# Mutations in a minibinder designed against a bacterial acylphosphatase

The target was a bacterial acylphosphatase, with the sequence: MLSKRFYVSGRVQGVSYRASTQAEAQALGVTGWARNLHDGRVEVLATAPDDKMARLAEWLHRGPARAQVKSVEAVDIPTQDFAEFSIYPDA

The starting minibinder was: QSFKDLPKSMMYAIFNIAGRALEKDEEAVDRLESLAQKADKAYDAGDKESFSKYVIEILDIMKEKGLAKEYLDDLENTLSKKNFEKVMDYLKNN

This is the structural model for those sequences.
Amino acid sequence: MLSKRFYVSGRVQGVSYRASTQAEAQALGVTGWARNLHDGRVEVLATAPDDKMARLAEWLHRGPARAQVKSVEAVDIPTQDFAEFSIYPDA
Amino acid sequence: QSFKDLPKSMMYAIFNIAGRALEKDEEAVDRLESLAQKADKAYDAGDKESFSKYVIEILDIMKEKGLAKEYLDDLENTLSKKNFEKVMDYLKNN
Repeated sequence: MLSKRFYVSGRVQGVSYRASTQAEAQALGVTGWARNLHDGRVEVLATAPDDKMARLAEWLHRGPARAQVKSVEAVDIPTQDFAEFSIYPDA
Repeated sequence: QSFKDLPKSMMYAIFNIAGRALEKDEEAVDRLESLAQKADKAYDAGDKESFSKYVIEILDIMKEKGLAKEYLDDLENTLSKKNFEKVMDYLKNN
């Protein structure tokens, strides 16, 4: 199990990105959370095995059909455990 | 058939798969996004009738445009068995 923090830039707010990320994460068995940042990015924190984490990262570069993802920054973080994949309040 | 008890996350799973399958059809993608947002609002309002109708409209777009087998396989792998069977029953009979 690894944990990563992702920062997603582009047209990623107001296009169902967080809810779509939650649905994809749940399908992969990934836990964590997603939230909008006031600077226009989406922040995603994920905990998963290596292969599921790679699948989530690939999806984050695409997003839902109306998203226009310009970049995804990934940061390795100390492993954290979550019960589910949640949507957090904006920050 | 009724999708009143479909989890909101499953509606978004269907939306994600449909959006990928139809990504080159900008009009279809715009329709899908509008319907997903309406379904989300109906779900949060507890309006199960409207939620079910919007899910059905998403399925109607999927049927109208047709989906390659790989996306039907994605639905099977993503939805619960019960929800997948309801979706496939709708697509085959409507």

All structures and outcomes described here were computed, and none was verified at the bench.

## 1. Ser9→Val + Phe15→Tyr

Ser9→Val + Phe15→Tyr was predicted to be very helpful, and this mutant replaced the starting design as the running best. Both positions lay in the binder's first helix. Ser9 had made a hydrogen bond to target Gln26, whereas valine nestled against Gln22, Ala23 and Gln26 on a target helix. An alanine methyl group flanked by glutamine methylenes can make a good seat for a small hydrophobic side chain. Binder Phe15 had only brushed target Ser16, Ser20 and Pro64, and tyrosine stayed similarly peripheral, near the latter two. The valine offered the more visible explanation, but the credit belonged to the pair.

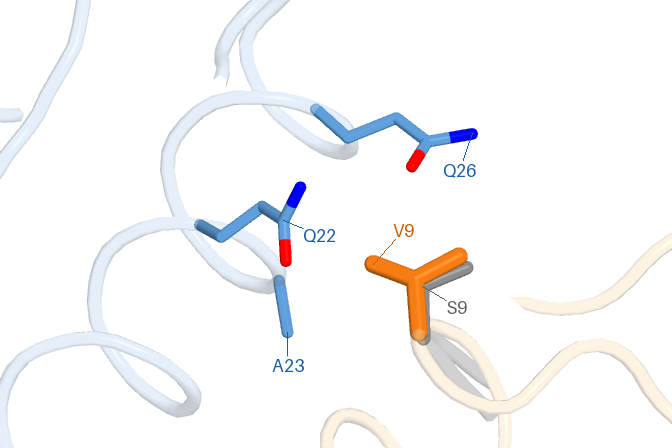
Binder Ser9→Val beside target Gln22, Ala23 and Gln26, with the old side chain in gray, the new one in orange and the target's residues in blue. Each close-up shows one of several predicted models, with close polar atoms joined by dashes; the description keeps to bonds found in a majority of the models.

## 2. Thr78→Ala

Thr78→Ala made the design more likely to bind, by the model, and was carried forward. In the binder's fourth helix, threonine had just grazed target Ala27, and alanine did the same, so the contacts did not explain the gain. Alanine suits a helix better than β-branched threonine does, and the benefit may have come through the binder's own fold.

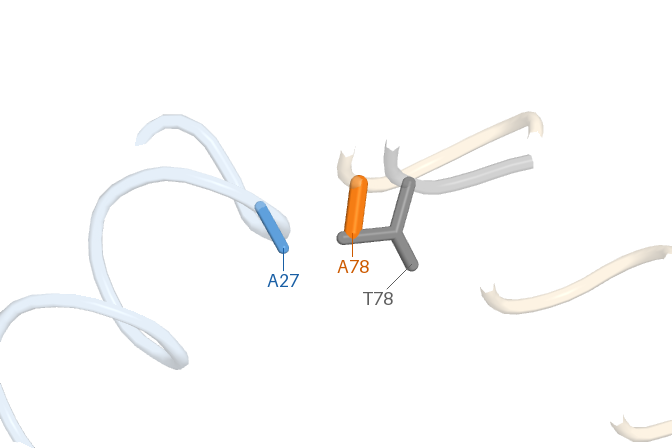
Binder Thr78→Ala near target Ala27.

## 3. Val9→Ile + Phe51→Tyr

Val9→Ile + Phe51→Tyr was predicted to be harmful, and the running best stood. Isoleucine met the same target residues as valine, Gln22, Ala23 and Gln26, so its extra carbon found no new partner. Position 51, in the binder's third helix, had no consistent contact with the target as either residue. Isoleucine may have been too bulky, or the new hydroxyl may have disturbed the binder internally; this mutant could not distinguish the two.

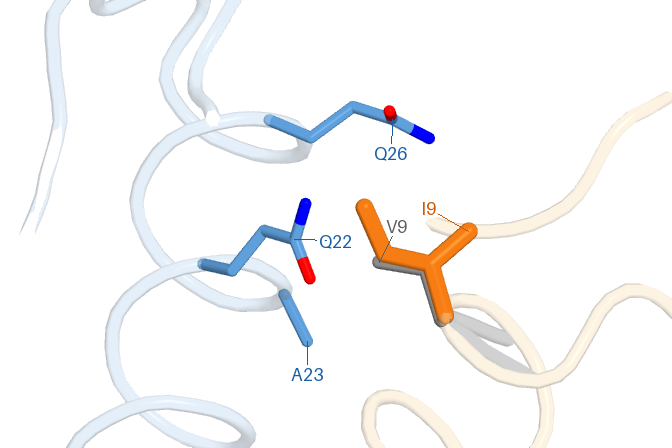
Binder Val9→Ile with target Gln22, Ala23 and Gln26.

## 4. Val9→Trp + Asn16→Val

With Val9→Trp + Asn16→Val, the model judged the design much less likely to bind than the running best. Tryptophan lay against target Ala23 and Gln26 but gave up valine's contact with Gln22. Farther along the binder's first helix, Asn16 had rested on target Ser20 and hydrogen-bonded to both its backbone and its side chain. Valine still touched that serine but had no polar group with which to keep those bonds. Either the oversized ring or the missing amide could have accounted for the loss.

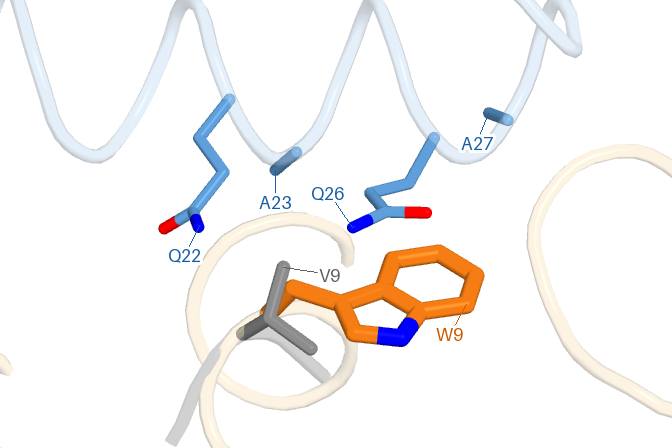
Binder Val9→Trp with target Gln22, Ala23, Gln26 and Ala27.

## 5. Val29→Tyr

Val29→Tyr was predicted to be very harmful and was not kept. From the binder's second helix, valine had fitted against Ala65 and Arg66 in a target loop, and tyrosine retained only Ala65. The effects also spread: binder Tyr12 gained a hydrogen bond to target Ser16, while binder Asn16 lost its close fit against target Ser20. This suggested that the larger ring had shifted the way the binder sat, at a cost the new bond did not repay.

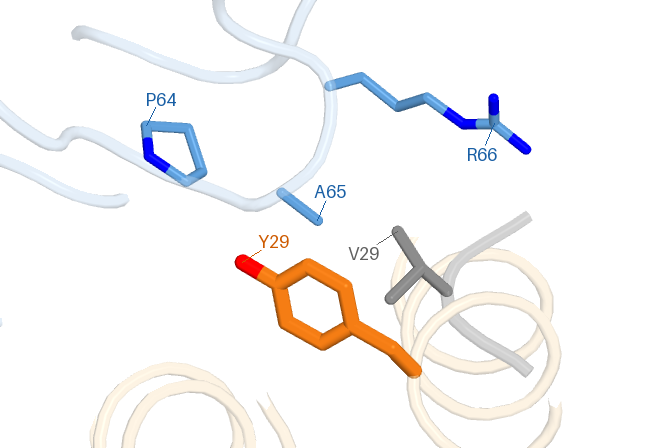
Binder Val29→Tyr beside target Pro64, Ala65 and Arg66.

## 6. Gly19→Leu

By the model, Gly19→Leu left the design far less likely to bind. Glycine, in the binder's first helix, had made only glancing contact with target Ala65. Leucine pressed against that alanine, but binder Val29 lost its own contact there. Replacing a helical glycine often steadies a fold, yet here the lack of a side chain probably gave the target loop room to approach.

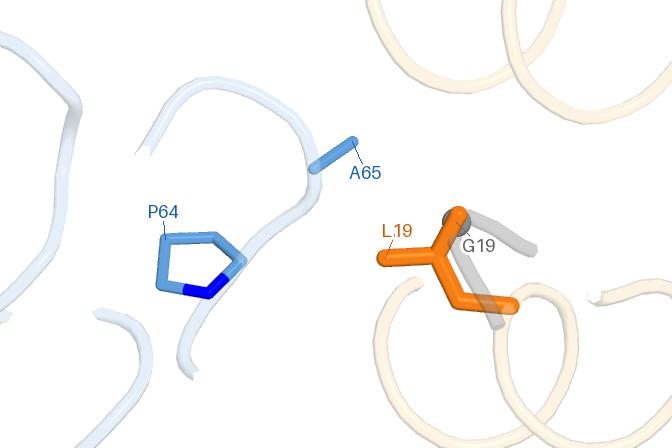
Binder Gly19→Leu beside target Pro64 and Ala65.

## 7. Ala13→Ile + Asn16→Ser

The prediction for Ala13→Ile + Asn16→Ser was strongly harmful. In the running best, binder Ala13 had lightly touched target Ala23, and binder Asn16 had supplied the hydrogen bonds to target Ser20. The mutant could not be placed reliably on the target, so its new contacts were unknown. Serine may have been too short to stand in for asparagine, and isoleucine may have crowded the facing helix, but neither effect was isolated.

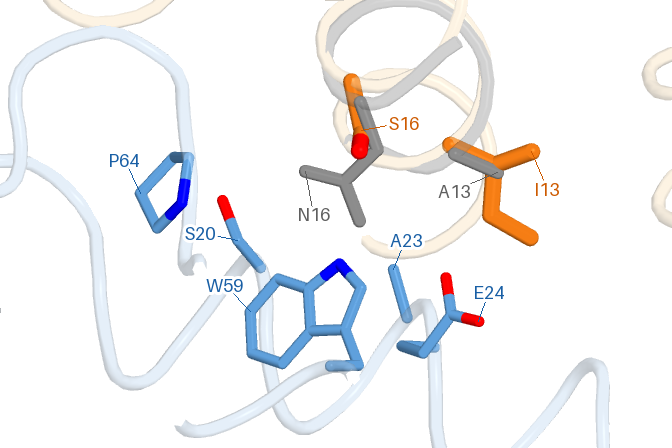
Binder Ala13→Ile + Asn16→Ser with target Ser20, Ala23, Glu24, Trp59 and Pro64.

## 8. Gly19→Met

Gly19→Met was predicted to be very harmful. Where glycine had sat just within reach of target Ala65, methionine gave no trustworthy arrangement of the complex. Methionine is unbranched and more adaptable than leucine, so the similar outcomes pointed to volume, more than shape, as the likely difficulty at binder position 19.

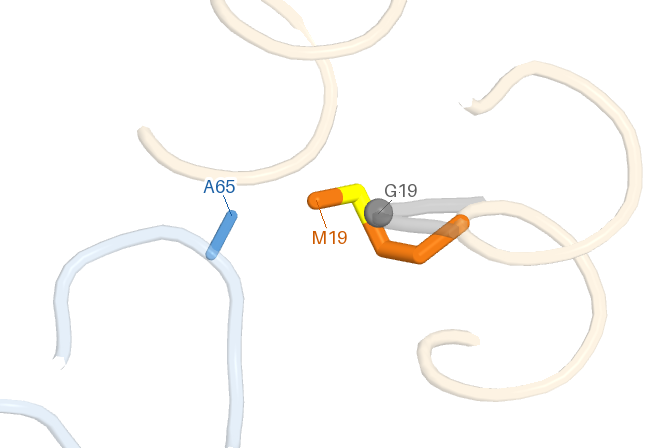
Binder Gly19→Met near target Ala65.

## 9. Val9→Ser + Gln37→Phe

Val9→Ser + Gln37→Phe made binding much less likely, according to the model. The first mutation restored the starting serine in place of the valine that had leaned on target Gln22, Ala23 and Gln26. The second put an aromatic ring in the binder's second helix, where glutamine had skimmed target Gly14 and Ser16. The docking was too uncertain to read new contacts from. The result was consistent with a useful role for Val9, although the phenylalanine could also have been responsible.

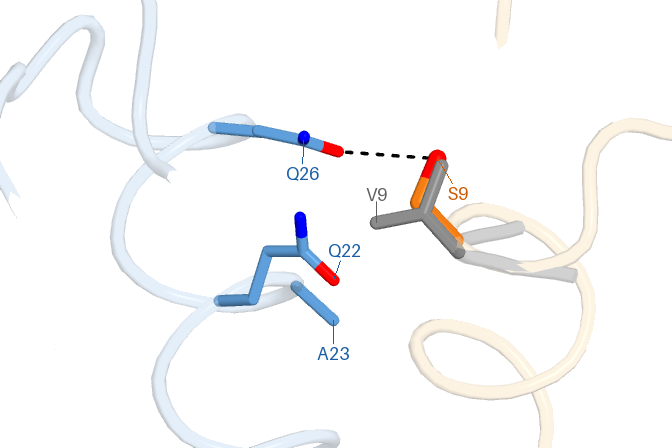
Binder Val9→Ser with target Gln22, Ala23 and Gln26.

## 10. Val9→Gln

Val9→Gln was predicted to be strongly harmful, so valine stayed. Glutamine still lay against target Gln26 but no longer engaged Gln22 or Ala23. With no accompanying mutation, this showed that binder position 9 mattered in its own right. A long side chain with a polar tip presumably could not cover the patch around the target's alanine as compact, nonpolar valine had.

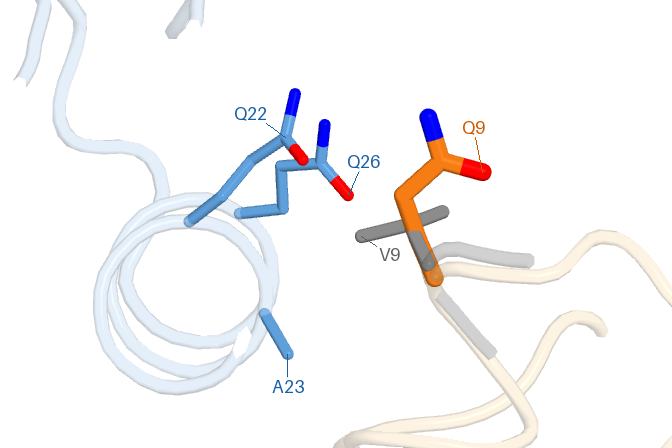
Binder Val9→Gln with target Gln22, Ala23 and Gln26.

## 11. Tyr15→His + Asp30→Ser

The Tyr15→His + Asp30→Ser mutant was, by the model, far less likely to bind. In the running best, binder Tyr15 had loosely bordered target Ser20, Pro64, Ala65 and Arg66, while Asp30, in the binder's second helix, had formed a salt bridge with target Arg66. No dependable pose emerged for the mutant. Removing the negative charge opposite that arginine was a plausible cause, though the smaller, more polar ring at position 15 may have contributed.

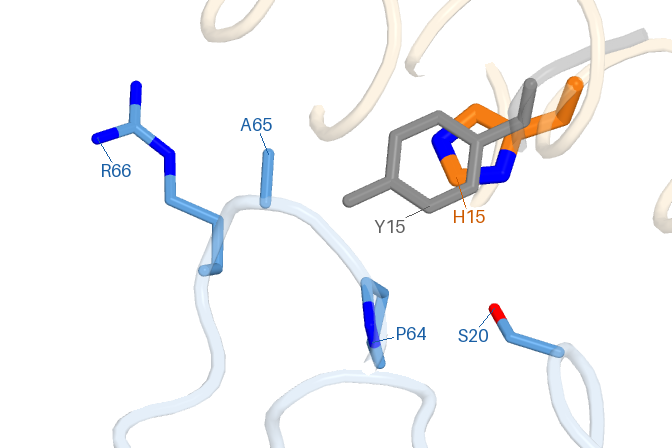
Binder Tyr15→His among target Ser20, Pro64, Ala65 and Arg66.

## 12. Tyr71→Lys

Tyr71→Lys was predicted to be helpful, and it joined Val9, Tyr15 and Ala78 in the running best. The position lay in a binder loop, and neither residue made lasting contact with the target, so the interface offered no explanation. Lysine may have suited the loop or the binder's surface charge better, but that remained conjecture.

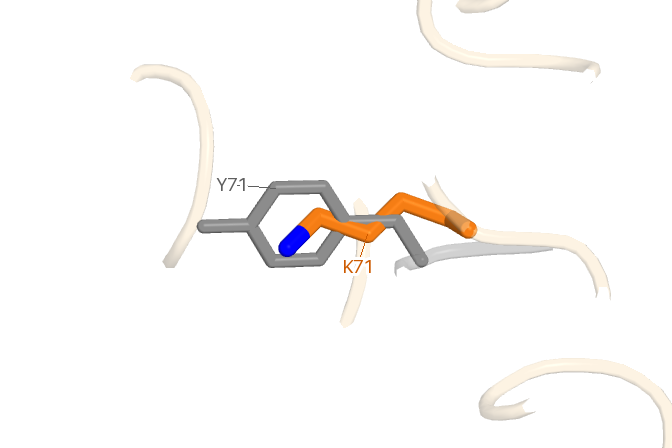
Binder Tyr71→Lys, with no target residue near enough to be drawn.

## 13. Asn16→His

Asn16→His came out as very harmful in the prediction, relative to the updated running best. Asparagine had hydrogen-bonded to the backbone and hydroxyl of target Ser20, whereas with histidine the binder had no well-defined position. Histidine can also donate and accept hydrogen bonds, but its ring is larger and presents those groups differently. The site therefore seemed to need a particular geometry as well as polarity.

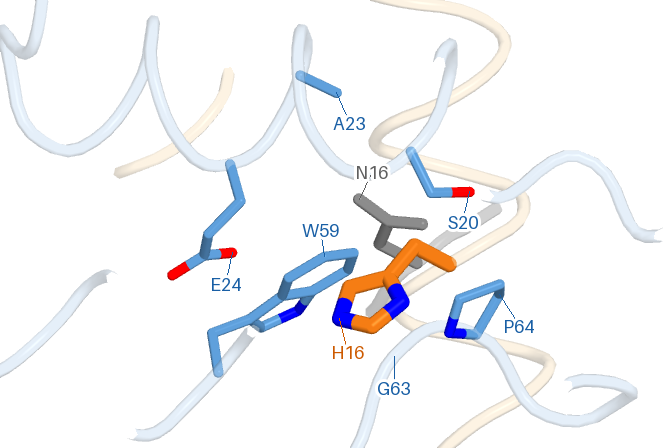
Binder Asn16→His with target Ser20, Ala23, Glu24, Trp59, Gly63 and Pro64.

## 14. Asn16→Tyr

Asn16→Tyr made the design much less likely to bind in the model, and the complex could not be assembled with confidence. Tyrosine carries its hydroxyl far beyond the reach of asparagine's amide, so it was unlikely to reproduce the bonds to target Ser20. Together with the histidine result, and less directly the valine and serine double mutants, this argued for a short amide at binder position 16.

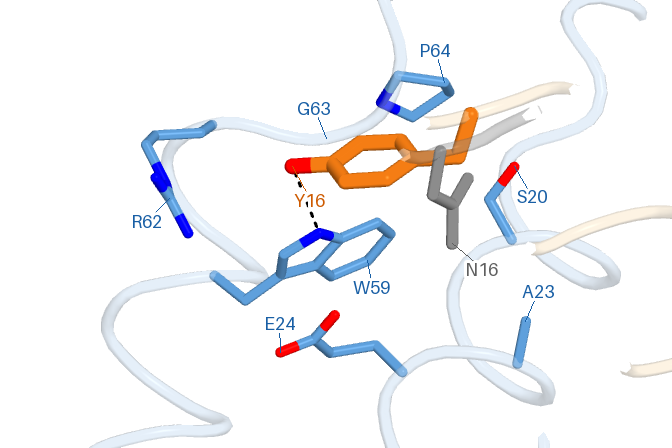
Binder Asn16→Tyr with target Ser20, Ala23, Glu24, Trp59, Arg62, Gly63 and Pro64.

## 15. Tyr12→Met + Gly19→Ile

Tyr12→Met + Gly19→Ile was predicted to be highly harmful. On the binder's first helix, Tyr12 had rested against target Ala19, and Gly19 had sat at the edge of target Ala65. The mutant's placement was too doubtful to assign contacts. Given the leucine and methionine results at position 19, isoleucine alone might have been enough, so little could be concluded about position 12.

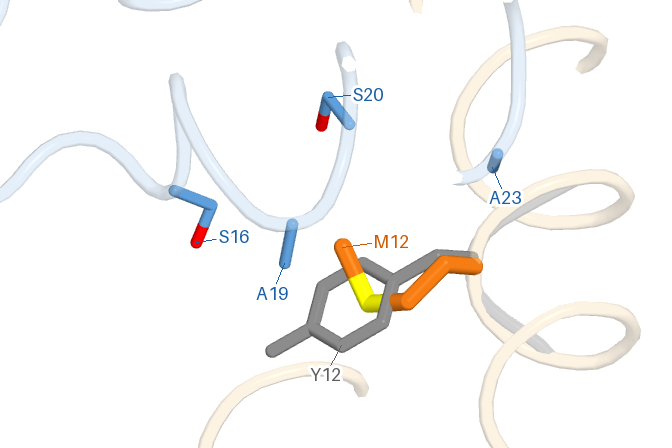
Binder Tyr12→Met, with the mutant laid onto the earlier design's pose, beside target Ser16, Ala19, Ser20 and Ala23.

## 16. Glu23→Ser

With Glu23→Ser, the design was less likely to bind, by the model, and glutamate was retained. From a binder loop, Glu23 had formed a salt bridge with target Arg62. Serine, short and uncharged, made no persistent contact with the target. The simplest reading was that this charge pair contributed, though the penalty was milder than those for replacing binder Asn16 or Gly19.

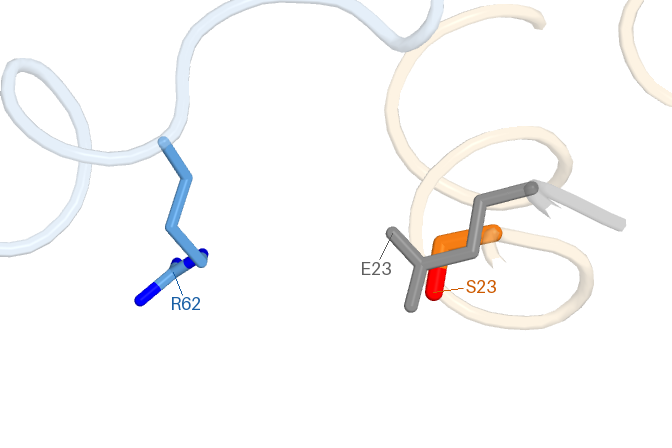
Binder Glu23→Ser near target Arg62.

## 17. Gly19→Trp

Gly19→Trp was predicted to be very harmful. In place of glycine's faint contact with target Ala65, the indole spread across target Trp59, Arg62, Pro64 and Ala65. Meanwhile, binder Asn16 lost its snug contact with target Ser20 and its hydrogen bond to that side chain, and binder Val29 came away from target Ala65. As with leucine, the added bulk appeared to act as a wedge, gaining contacts locally while prising apart more valuable ones.

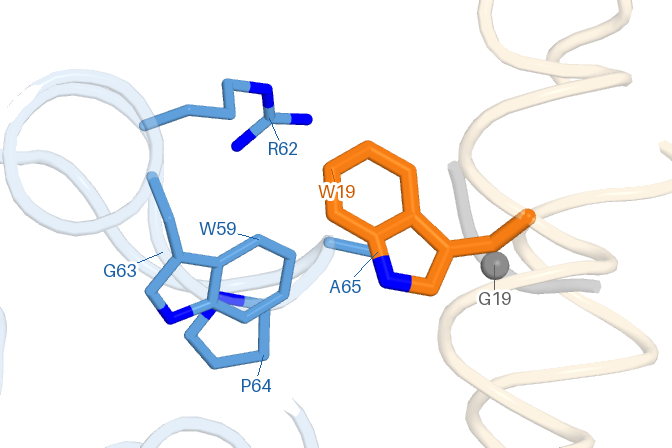
Binder Gly19→Trp with target Trp59, Arg62, Gly63, Pro64 and Ala65.

## 18. Tyr12→Val

The model found Tyr12→Val far less likely to bind than the running best. Tyrosine had leaned on target Ala19, while valine touched target Ala19, Ser20 and Ala23, so the contacts alone did not account for the loss. The broad ring may have covered the surface better, or β-branched valine may have unsettled the binder's first helix.

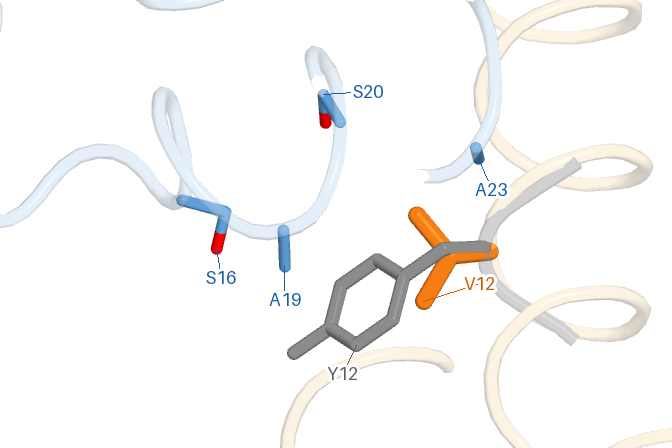
Binder Tyr12→Val with target Ser16, Ala19, Ser20 and Ala23.

## What this target wants from a binder

The best design overall was mutant 12, carrying Ser9→Val + Phe15→Tyr + Tyr71→Lys + Thr78→Ala. By the model, it was much more likely to bind than the starting design, and its interface was predicted with confidence.

Its sequence was: QSFKDLPKVMMYAIYNIAGRALEKDEEAVDRLESLAQKADKAYDAGDKESFSKYVIEILDIMKEKGLAKEKLDDLENALSKKNFEKVMDYLKNN

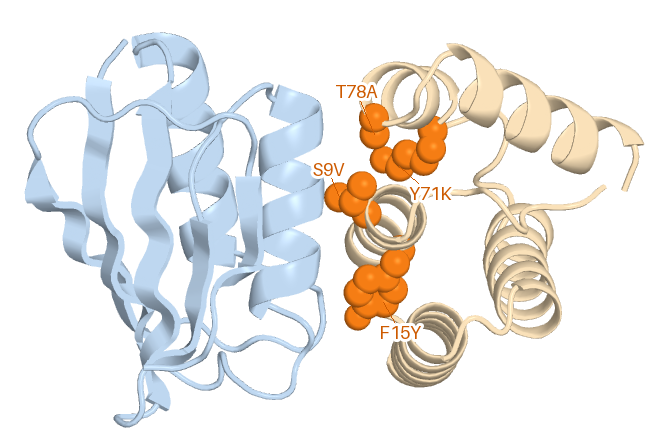
The whole final complex, with the target in pale blue, the binder in pale orange and the side chains that differ from the start as orange spheres.

The predictions favored a binder whose first helix fitted closely against the target. That meant a compact hydrophobic valine at binder position 9 against target Gln22, Ala23 and Gln26, a tyrosine at 12 over target Ala19, and an asparagine at 16 hydrogen-bonded to target Ser20. Beside the target loop, they favored glycine at binder position 19, apparently for clearance, and valine at 29 against target Ala65 and Arg66.

Complementary charges surrounded this core. Binder Glu23 paired with target Arg62, binder Asp30 with target Arg66, and binder Arg20 with target Glu24, while binder Glu33 hydrogen-bonded to target Ser16 and lay along Arg66. Of these, only Glu23 was tested alone. Binder Lys71 and Ala78 were preferred for reasons the contacts did not reveal, and Tyr15 was never assessed by itself.

The predictions argued against bulk at binder positions 19 and 29, a long polar side chain at 9, valine in place of the ring at 12, any tested replacement of Asn16, and loss of the acid at 23. Reaching more target residues was no guarantee of a better prediction, particularly when it disturbed the binder's fit around target Ser20 and Ala65.